The site considered here, on a bacterial protein of the TfoX/Sxy family, poses a problem of mixed chemistry. Its largely helical surface places leucine and valine side chains among glutamates and lysines, so a binder must cover nonpolar groups while accommodating charges of both signs. The binder is a nanobody of 123 residues. All structures and effects on binding described below are computed estimates, and none has been measured.

Target sequence: MNDLLAGLPALTHRRMFGAYGLYSAGRFFAIIDDGTLYLKADEALKEEFKEAGSIVFSYPMKDGEVATLNYWSLPEEALEDHELAKVWALKSIAIANPPKKR

Starting nanobody sequence: QVQLQESGGGLVQAGSSLRLACAATGSTFGIVAMGWYRQAPGKQRGMVAIITRSGRASYADSVKGRFTISRDNAKNTVYLQMNSLKPEDTATYYCHALVDLSVYGRGGATSYWGQGTQVTVSS

Predicted complex (target, then binder):
Amino acid sequence: MNDLLAGLPALTHRRMFGAYGLYSAGRFFAIIDDGTLYLKADEALKEEFKEAGSIVFSYPMKDGEVATLNYWSLPEEALEDHELAKVWALKSIAIANPPKKR
Amino acid sequence: QVQLQESGGGLVQAGSSLRLACAATGSTFGIVAMGWYRQAPGKQRGMVAIITRSGRASYADSVKGRFTISRDNAKNTVYLQMNSLKPEDTATYYCHALVDLSVYGRGGATSYWGQGTQVTVSS
């Protein structure tokens, strides 16, 4: 996973809800859960992920229902292709919120 | 800034071929990938094909085996060879470039889009 994303600037992480959030230059763009990378999407980008065979991040709630976040697994073709993985990550970074001003 | 100029669209019969071209000019150093997207009336813009700087390509399932994306690095130009065209391929085709802003000392990434070229496939 680290080698796959090595070309991204200022990559950092934080623990969240039993998973890890990833930031690039202060932009929250990805979640790692149980070894799987899920990338942030908006309405347009999620369609690209769906076409590529990606799976949406989901988790069970206390009432037995399943909730989702608009984060989608890295397409399989990119899992051992650093260059394709960087393209998908940068697509997510491009739609991610900028860091807060000081 | 990056400017993208598409060419090659048109009206053709089903089963025909077309070749689209997109030339990138301006601040092209930060481009990490270029590609083609399409949008039919009433639908969202969807990915058709992308190609990385090193020439690795990825395709939407609906066009695999029929479309081929290629690039000429010396001209900063990408091509989409569209074979066996179907009426379902009718759309406005947009060139896209993805730029990594870190090469300019900034955070983030951005997309640039062409004006679009119409492809119409009649039965």

Numbering runs sequentially along each chain and follows no antibody scheme. In the starting model, the nanobody's Val32 and Ala33 (CDR1), with Leu98 and Ala109 (CDR3), cover a patch formed by target Val87, Leu90, Lys91 and Ala94. CDR2 faces the acidic Glu77, Asp81 and Glu83, while framework residues meet Glu48 and Glu51. Each design is made from, and compared with, the best sequence so far, called the template.

## Design 1: T52R

The T52R variant is predicted to perform worse against the target than the template. In CDR2, Thr52 packs against target Glu83 and hydrogen-bonds to it. Arginine might seem a natural partner for glutamate, but the variant cannot be placed on the target with confidence. The long side chain may not fit where threonine sits.

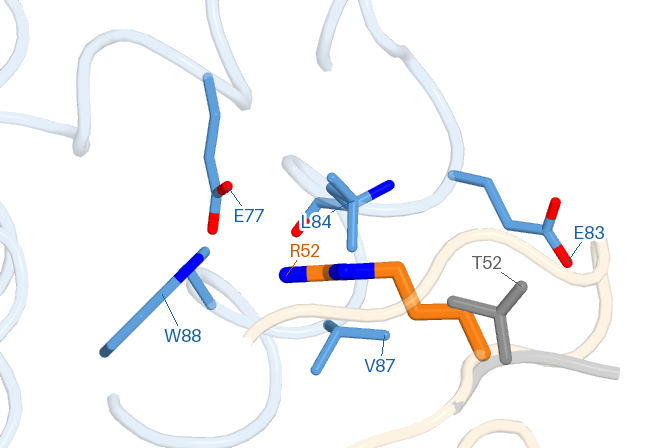
T52R, laid onto the template's pose near Glu83, Leu84 and Val87, with the old side chain gray, the new one orange and target residues blue. These views use one predicted model apiece and draw its polar contacts as dashes; only those that persist from model to model count as bonds in the text.

## Design 2: G108W and T110R

With G108W and T110R together, predicted affinity is compromised. Both CDR3 positions are peripheral: Gly108 grazes target Arg27 and Ile93, and Thr110 grazes Ala94. Enlarging them leaves no reliable binding pose. Added bulk or the loss of glycine's flexibility could be responsible, but the two substitutions cannot be separated.

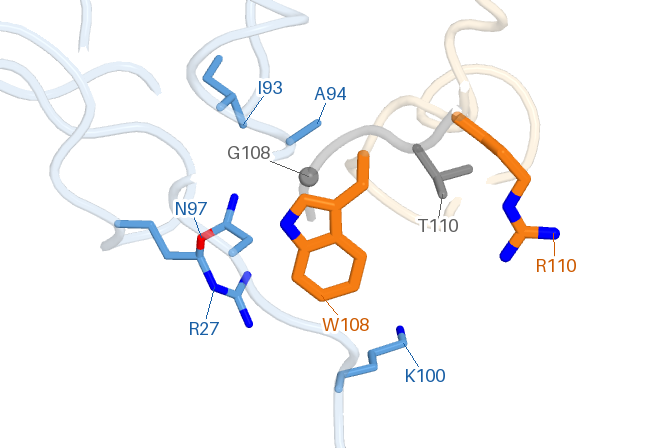
G108W and T110R near target Arg27, Ile93 and Ala94.

## Design 3: V32L and L98Y

Once V32L and L98Y are in the sequence, affinity is expected to be lower. Val32 of CDR1 rests on target Leu90, and Leu98 of CDR3 on Val87, Leu90 and Lys91. With both enlarged, the modelled pose becomes uncertain. This patch may already be snugly filled, although either substitution could account for the loss.

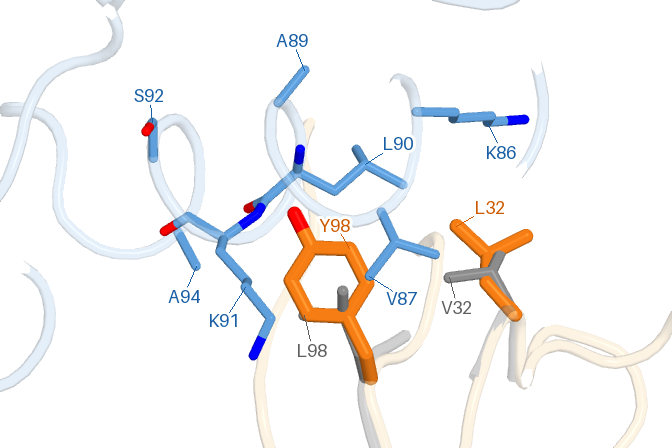
V32L and L98Y, laid onto the template's pose near target Val87, Leu90 and Lys91.

## Design 4: S102D

Introduced into CDR3, S102D is a predicted improvement for binding. Aspartate packs on target Pro9 just as serine does, so the contacts do not explain the gain. One possibility is a longer-range attraction to target Lys86, which already pairs with the nanobody's Asp100. Asp102 enters the template.

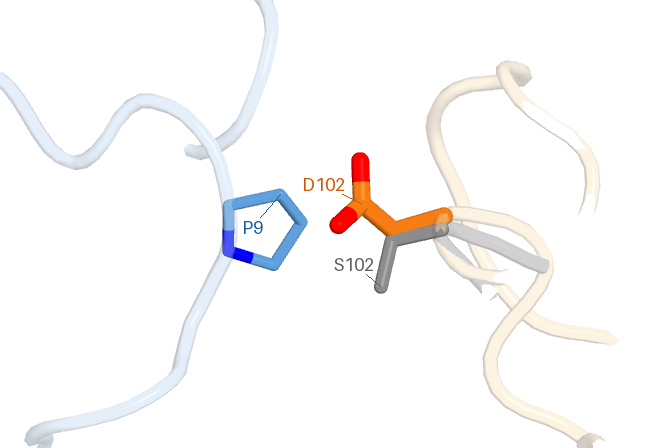
S102D beside target Pro9.

## Design 5: I50Y and S54K

The variant carrying I50Y and S54K in CDR2 probably binds more strongly, according to the model. Ile50 only brushes target Leu84 and Val87, whereas Tyr50 packs on Leu84 and Lys91. Lys54 gives up serine's side-chain hydrogen bond to target Glu83, but keeps the backbone bond and packs against that residue. Elsewhere, the nanobody's Ala109 gains contact with Ile93, while its Tyr37 and Ser58 lose hydrogen bonds to Lys91 and Glu77, respectively.

Fuller packing and a positive charge near an acidic surface could each contribute. Both substitutions are carried forward.

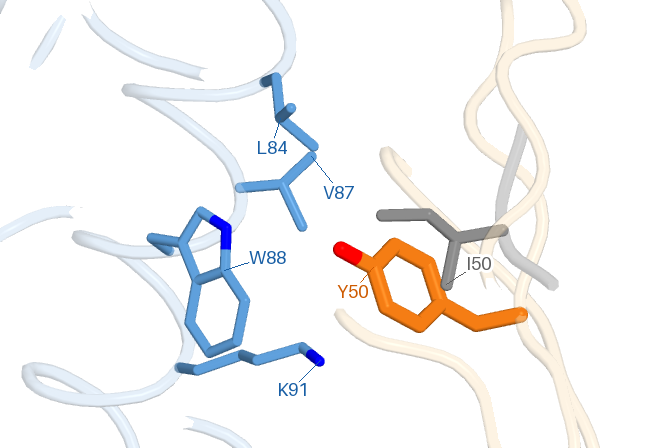
I50Y among target Leu84, Val87, Trp88 and Lys91.

## Design 6: S58R

S58R yields a binder predicted to be tighter than the template. Ser58 of CDR2 now scarcely reaches target Glu77, and arginine spans the gap to form a salt bridge, the likely source of the gain. The nanobody's Tyr37 also recovers its hydrogen bond to Lys91, although its Arg106 comes near the like charge of target Lys100. Arg58 joins the template.

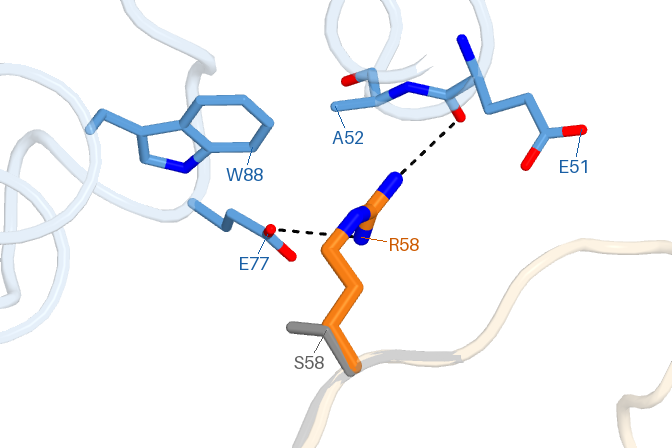
S58R with target Glu51, Glu77 and Trp88.

## Design 7: D100Q

Against the target, the D100Q variant is predicted to perform far worse than the template. Asp100 of CDR3 forms a salt bridge with target Lys86 and packs on Leu90. Glutamine remains polar but has no charge, and no dependable pose is found with it. The ion pair therefore appears to anchor this loop.

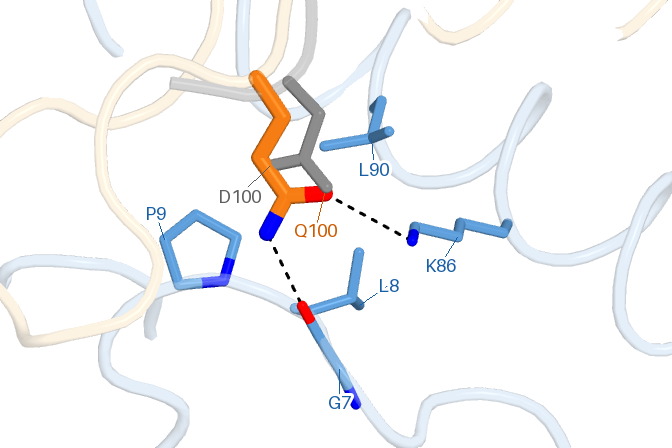
D100Q near target Lys86 and Leu90.

## Design 8: Y50D and T110S

For Y50D with T110S, predicted affinity is essentially unaltered. Asp50 trades tyrosine's packing on target Lys91 for a salt bridge to it, at the cost of approaching Glu48. The nanobody's Arg58 leaves Glu77 to pair with Glu48 and pack on Trp88, which brings it near the positive Lys91. Ser110, like threonine, only skims Ala94 and Pro99. Gains and losses seem to cancel, and the template is retained.

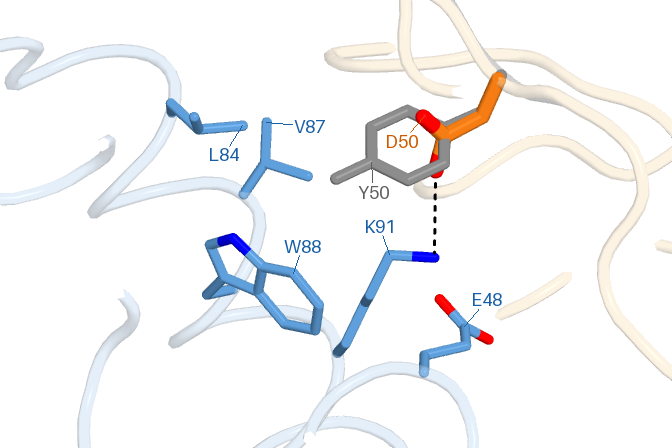
Y50D near target Glu48, Trp88 and Lys91.

## Design 9: D100W

With D100W in the sequence, affinity is expected to be much lower. Tryptophan could in principle cover more of target Leu90, but it cannot replace the salt bridge to Lys86, and the pose is poorly defined. The similar result with glutamine points to lost charge as the common cause.

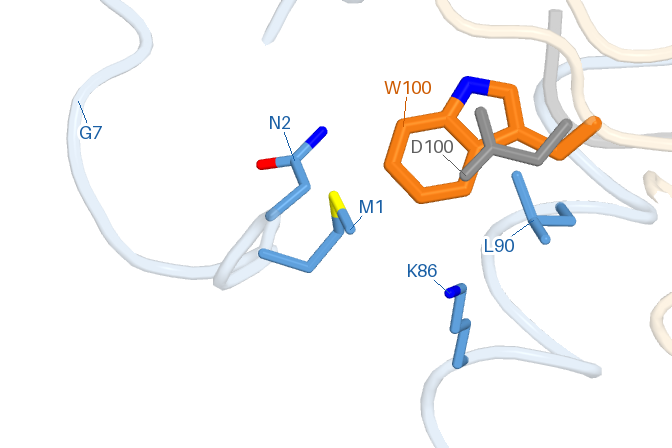
D100W near target Gly7, Lys86 and Leu90.

## Design 10: T52Y

In this binder, T52Y is a large predicted setback. Tyrosine packs on target Glu83, Leu84 and Val87, touching more of the helix than threonine, but the hydrogen bond to Glu83 disappears. The wider contact does not seem to compensate for losing a small, well-placed hydroxyl group.

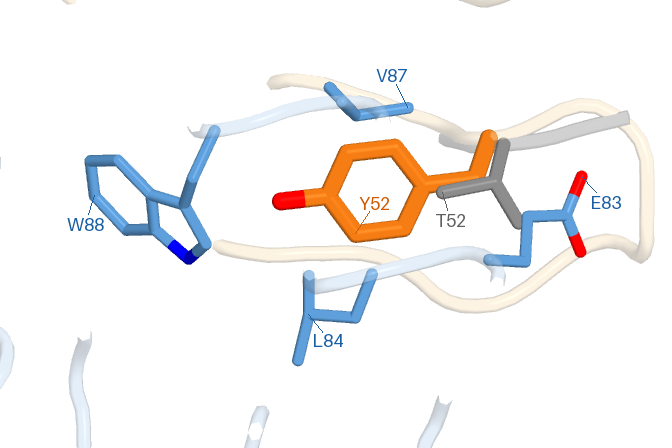
T52Y against target Glu83, Leu84 and Val87.

## Design 11: Y50R

The Y50R variant is predicted to bind far less strongly. Tyr50 lies against target Lys91, and with arginine in its place the complex has no convincing arrangement. Although target Glu48 is nearby, repulsion from Lys91 and the nanobody's own Arg58 may dominate. This would be consistent with the tolerance of aspartate in design 8.

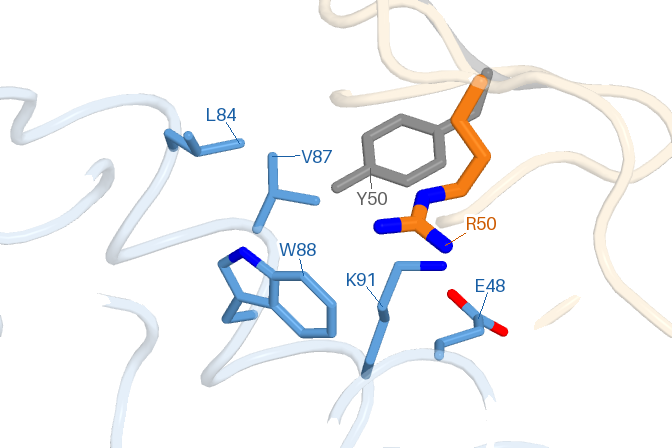
Y50R, laid onto the template's pose near target Glu48 and Lys91.

## Design 12: A109N

A109N gives a binder predicted to be looser than the template. Ala109 of CDR3 nestles against target Leu90, Ile93 and Ala94, whereas asparagine makes no persistent contact and the pose shifts. The nanobody's Leu101 gains contact with Pro9, but Ala33 leaves Val87, Asp100 leaves Leu90, and Tyr37 loses its bond to Lys91. A larger, polar group apparently suits this nonpolar spot poorly.

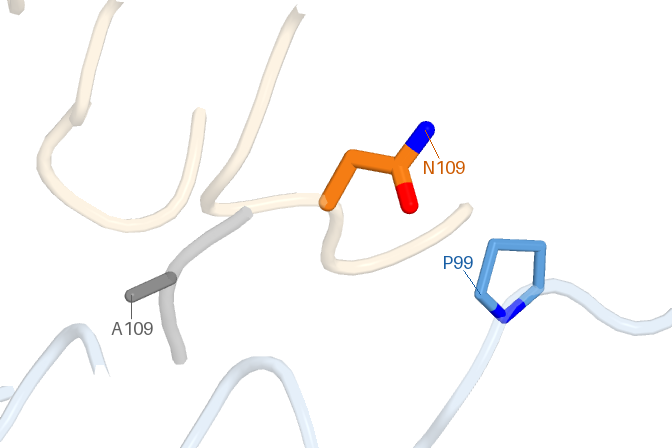
A109N near target Pro99, with the template laid onto the variant's pose.

## Design 13: Y50Q and Y59F

The variant with Y50Q and Y59F is computed to perform far worse than the template. Gln50 hydrogen-bonds to target Lys91 in place of tyrosine's packing, and Phe59, also in CDR2, loses a marginal contact with Glu51. The nanobody's Arg58 packs on Trp88 and approaches Lys91, while its Tyr37 and Asp61 lose hydrogen bonds to Lys91 and Glu51, respectively. Unlike aspartate, glutamine offers no charge to offset the missing ring, but Y59F may share the responsibility.

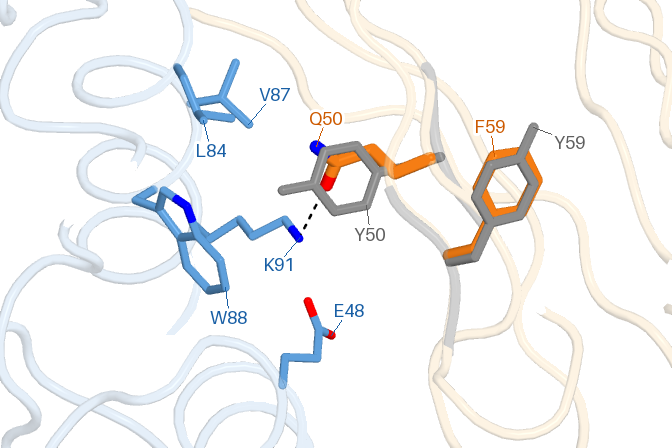
The Y50Q and Y59F design near target Glu48, Trp88 and Lys91.

## Design 14: A109R

For A109R, predicted affinity is severely compromised. A long, charged side chain replaces the methyl group that fits against target Leu90, Ile93 and Ala94, and no trustworthy pose remains. Together with the asparagine result, this suggests that the position needs to stay small and nonpolar.

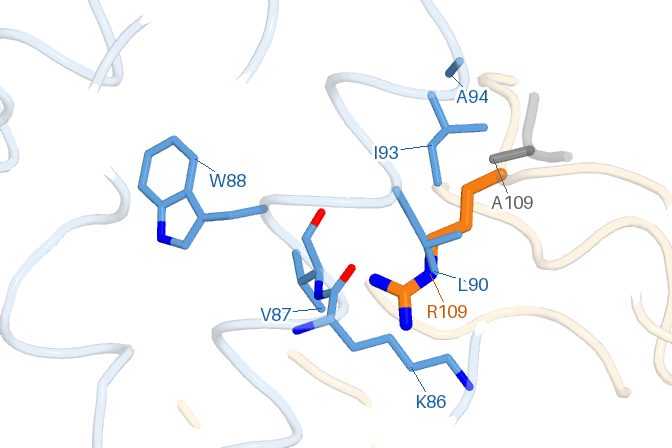
A109R, laid onto the template's pose near target Leu90, Ile93 and Ala94.

## Design 15: D100E

Once D100E is present, affinity is expected to be about the same. Glutamate preserves both the salt bridge to target Lys86 and the packing on Leu90. Within CDR3, Gly108 gains a backbone hydrogen bond to target Ser24, Asp102 leaves Pro9, and Arg106 moves away from Lys100. Because glutamate and glutamine are so similar in size, the contrast with design 7 argues that charge matters more than length. The template keeps Asp100.

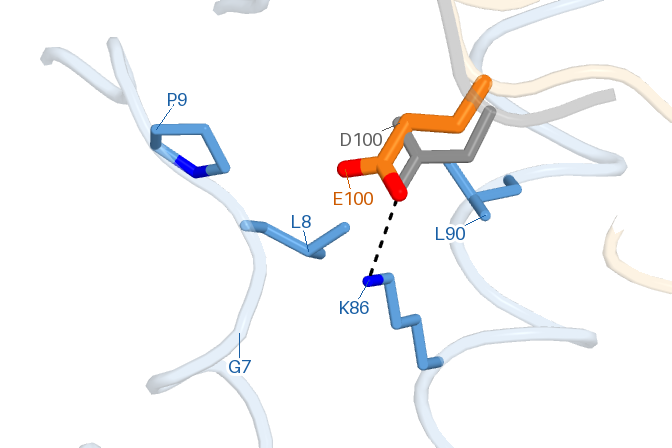
D100E near target Pro9, Lys86 and Leu90.

## Design 16: Y112H

Y112H is predicted to be a neutral change for binding. Tyr112, at the end of CDR3, has only a glancing contact with target Arg102, and histidine makes no lasting one. That contact seems to contribute little, and the substitution is not adopted.

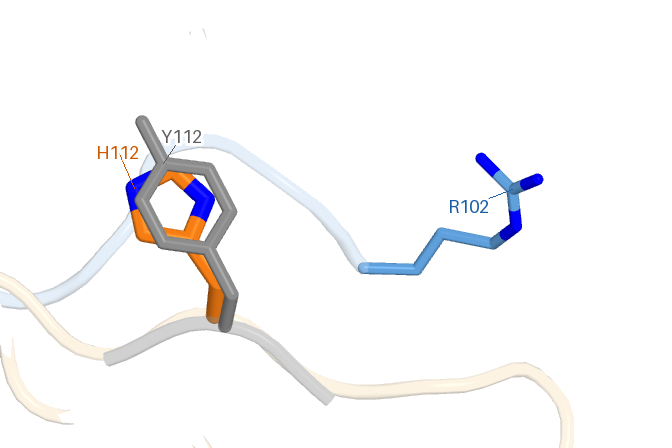
Y112H near target Arg102.

## Design 17: D102R

The D102R variant probably binds much less strongly, by the model's estimate. In place of aspartate's contact with target Pro9, arginine packs on Gly7 and hydrogen-bonds to the backbone of Gly7 and Leu8, but it also brings a positive charge close to Lys86. The nanobody's Tyr37 and Arg53 lose hydrogen bonds to Lys91 and Glu83, respectively. Predicted binding thus favors aspartate over serine and strongly disfavors arginine, as an electrostatic influence of Lys86 would imply.

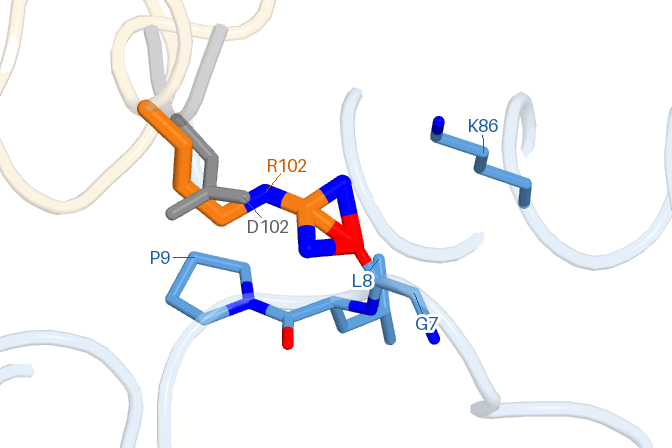
D102R near target Gly7, Leu8, Pro9 and Lys86.

## Design 18: T52F

T52F produces a binder predicted to be far looser than the template. Like tyrosine, phenylalanine packs on target Glu83, Leu84 and Val87 without threonine's hydrogen bond. The nanobody's Arg56 gains a salt bridge to Glu83 and its Arg58 packs on Leu84. However, Arg53 and Lys54 lose their backbone bonds to Glu83, and Ala33 leaves Val87. A bulky residue here appears to pry CDR2 out of its close fit.

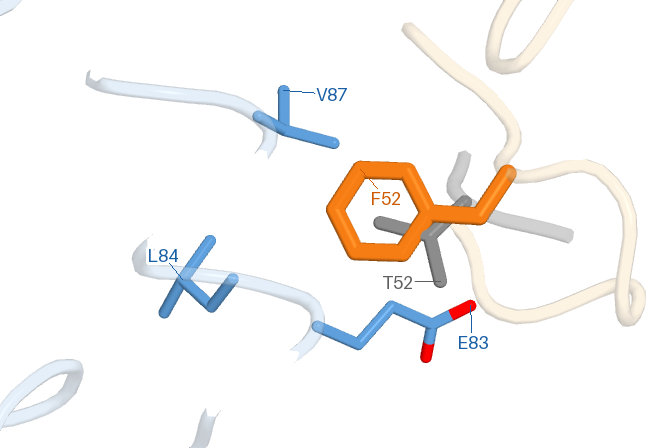
T52F against target Glu83, Leu84 and Val87.

## Requirements of the site

The best design overall is design 6, which carries I50Y, S54K, S58R and S102D. It is predicted to bind far better than the starting nanobody, with moderate confidence in the modelled interface.

Its sequence: QVQLQESGGGLVQAGSSLRLACAATGSTFGIVAMGWYRQAPGKQRGMVAYITRKGRARYADSVKGRFTISRDNAKNTVYLQMNSLKPEDTATYYCHALVDLDVYGRGGATSYWGQGTQVTVSS

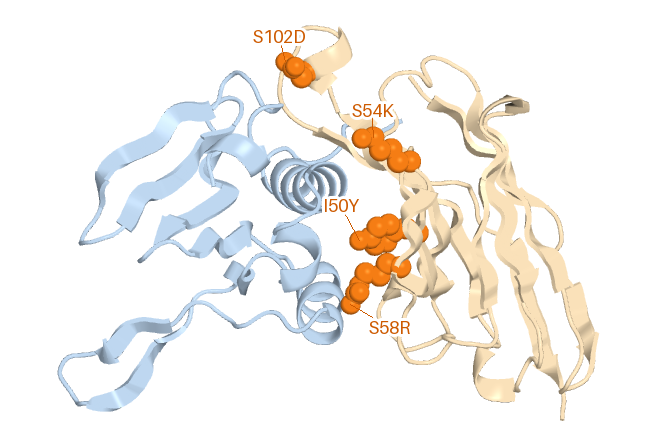
The whole complex, with the target pale blue, the nanobody pale orange and the side chains that differ from the start as orange spheres.

The predictions favor a binder that covers the nonpolar patch with compact side chains and matches the charges on either side. Over target Val87, Leu90, Ile93 and Ala94, this means keeping the nanobody's Val32, Ala33, Leu98 and Ala109. Larger polar residues at 109 are disfavored, as is enlarging 32 and 98, or 108 and 110, together.

Near target Lys86, the predictions favor negative charge: aspartate or glutamate at binder position 100, and aspartate at 102. Neutralizing the first or making the second positive carries a large predicted cost. On the acidic side, they favor arginine at 58 to reach target Glu77, with Arg56 pairing with Glu77 and Asp81, and they accommodate lysine at 54. Position 52 is best left as threonine, whose small size and hydrogen bond to Glu83 are matched by neither arginine nor an aromatic ring.

Facing target Lys91, binder position 50 suits tyrosine, with aspartate a possible alternative, although each is introduced only alongside another substitution. Arginine is to be avoided there. Framework Tyr37 adds hydrogen bonds to Glu48 and Lys91, while position 112 appears to matter little. Across the site, added contacts bring no predicted benefit when they disrupt the hydrogen bonds to Glu83 or set a positive charge against Lys86.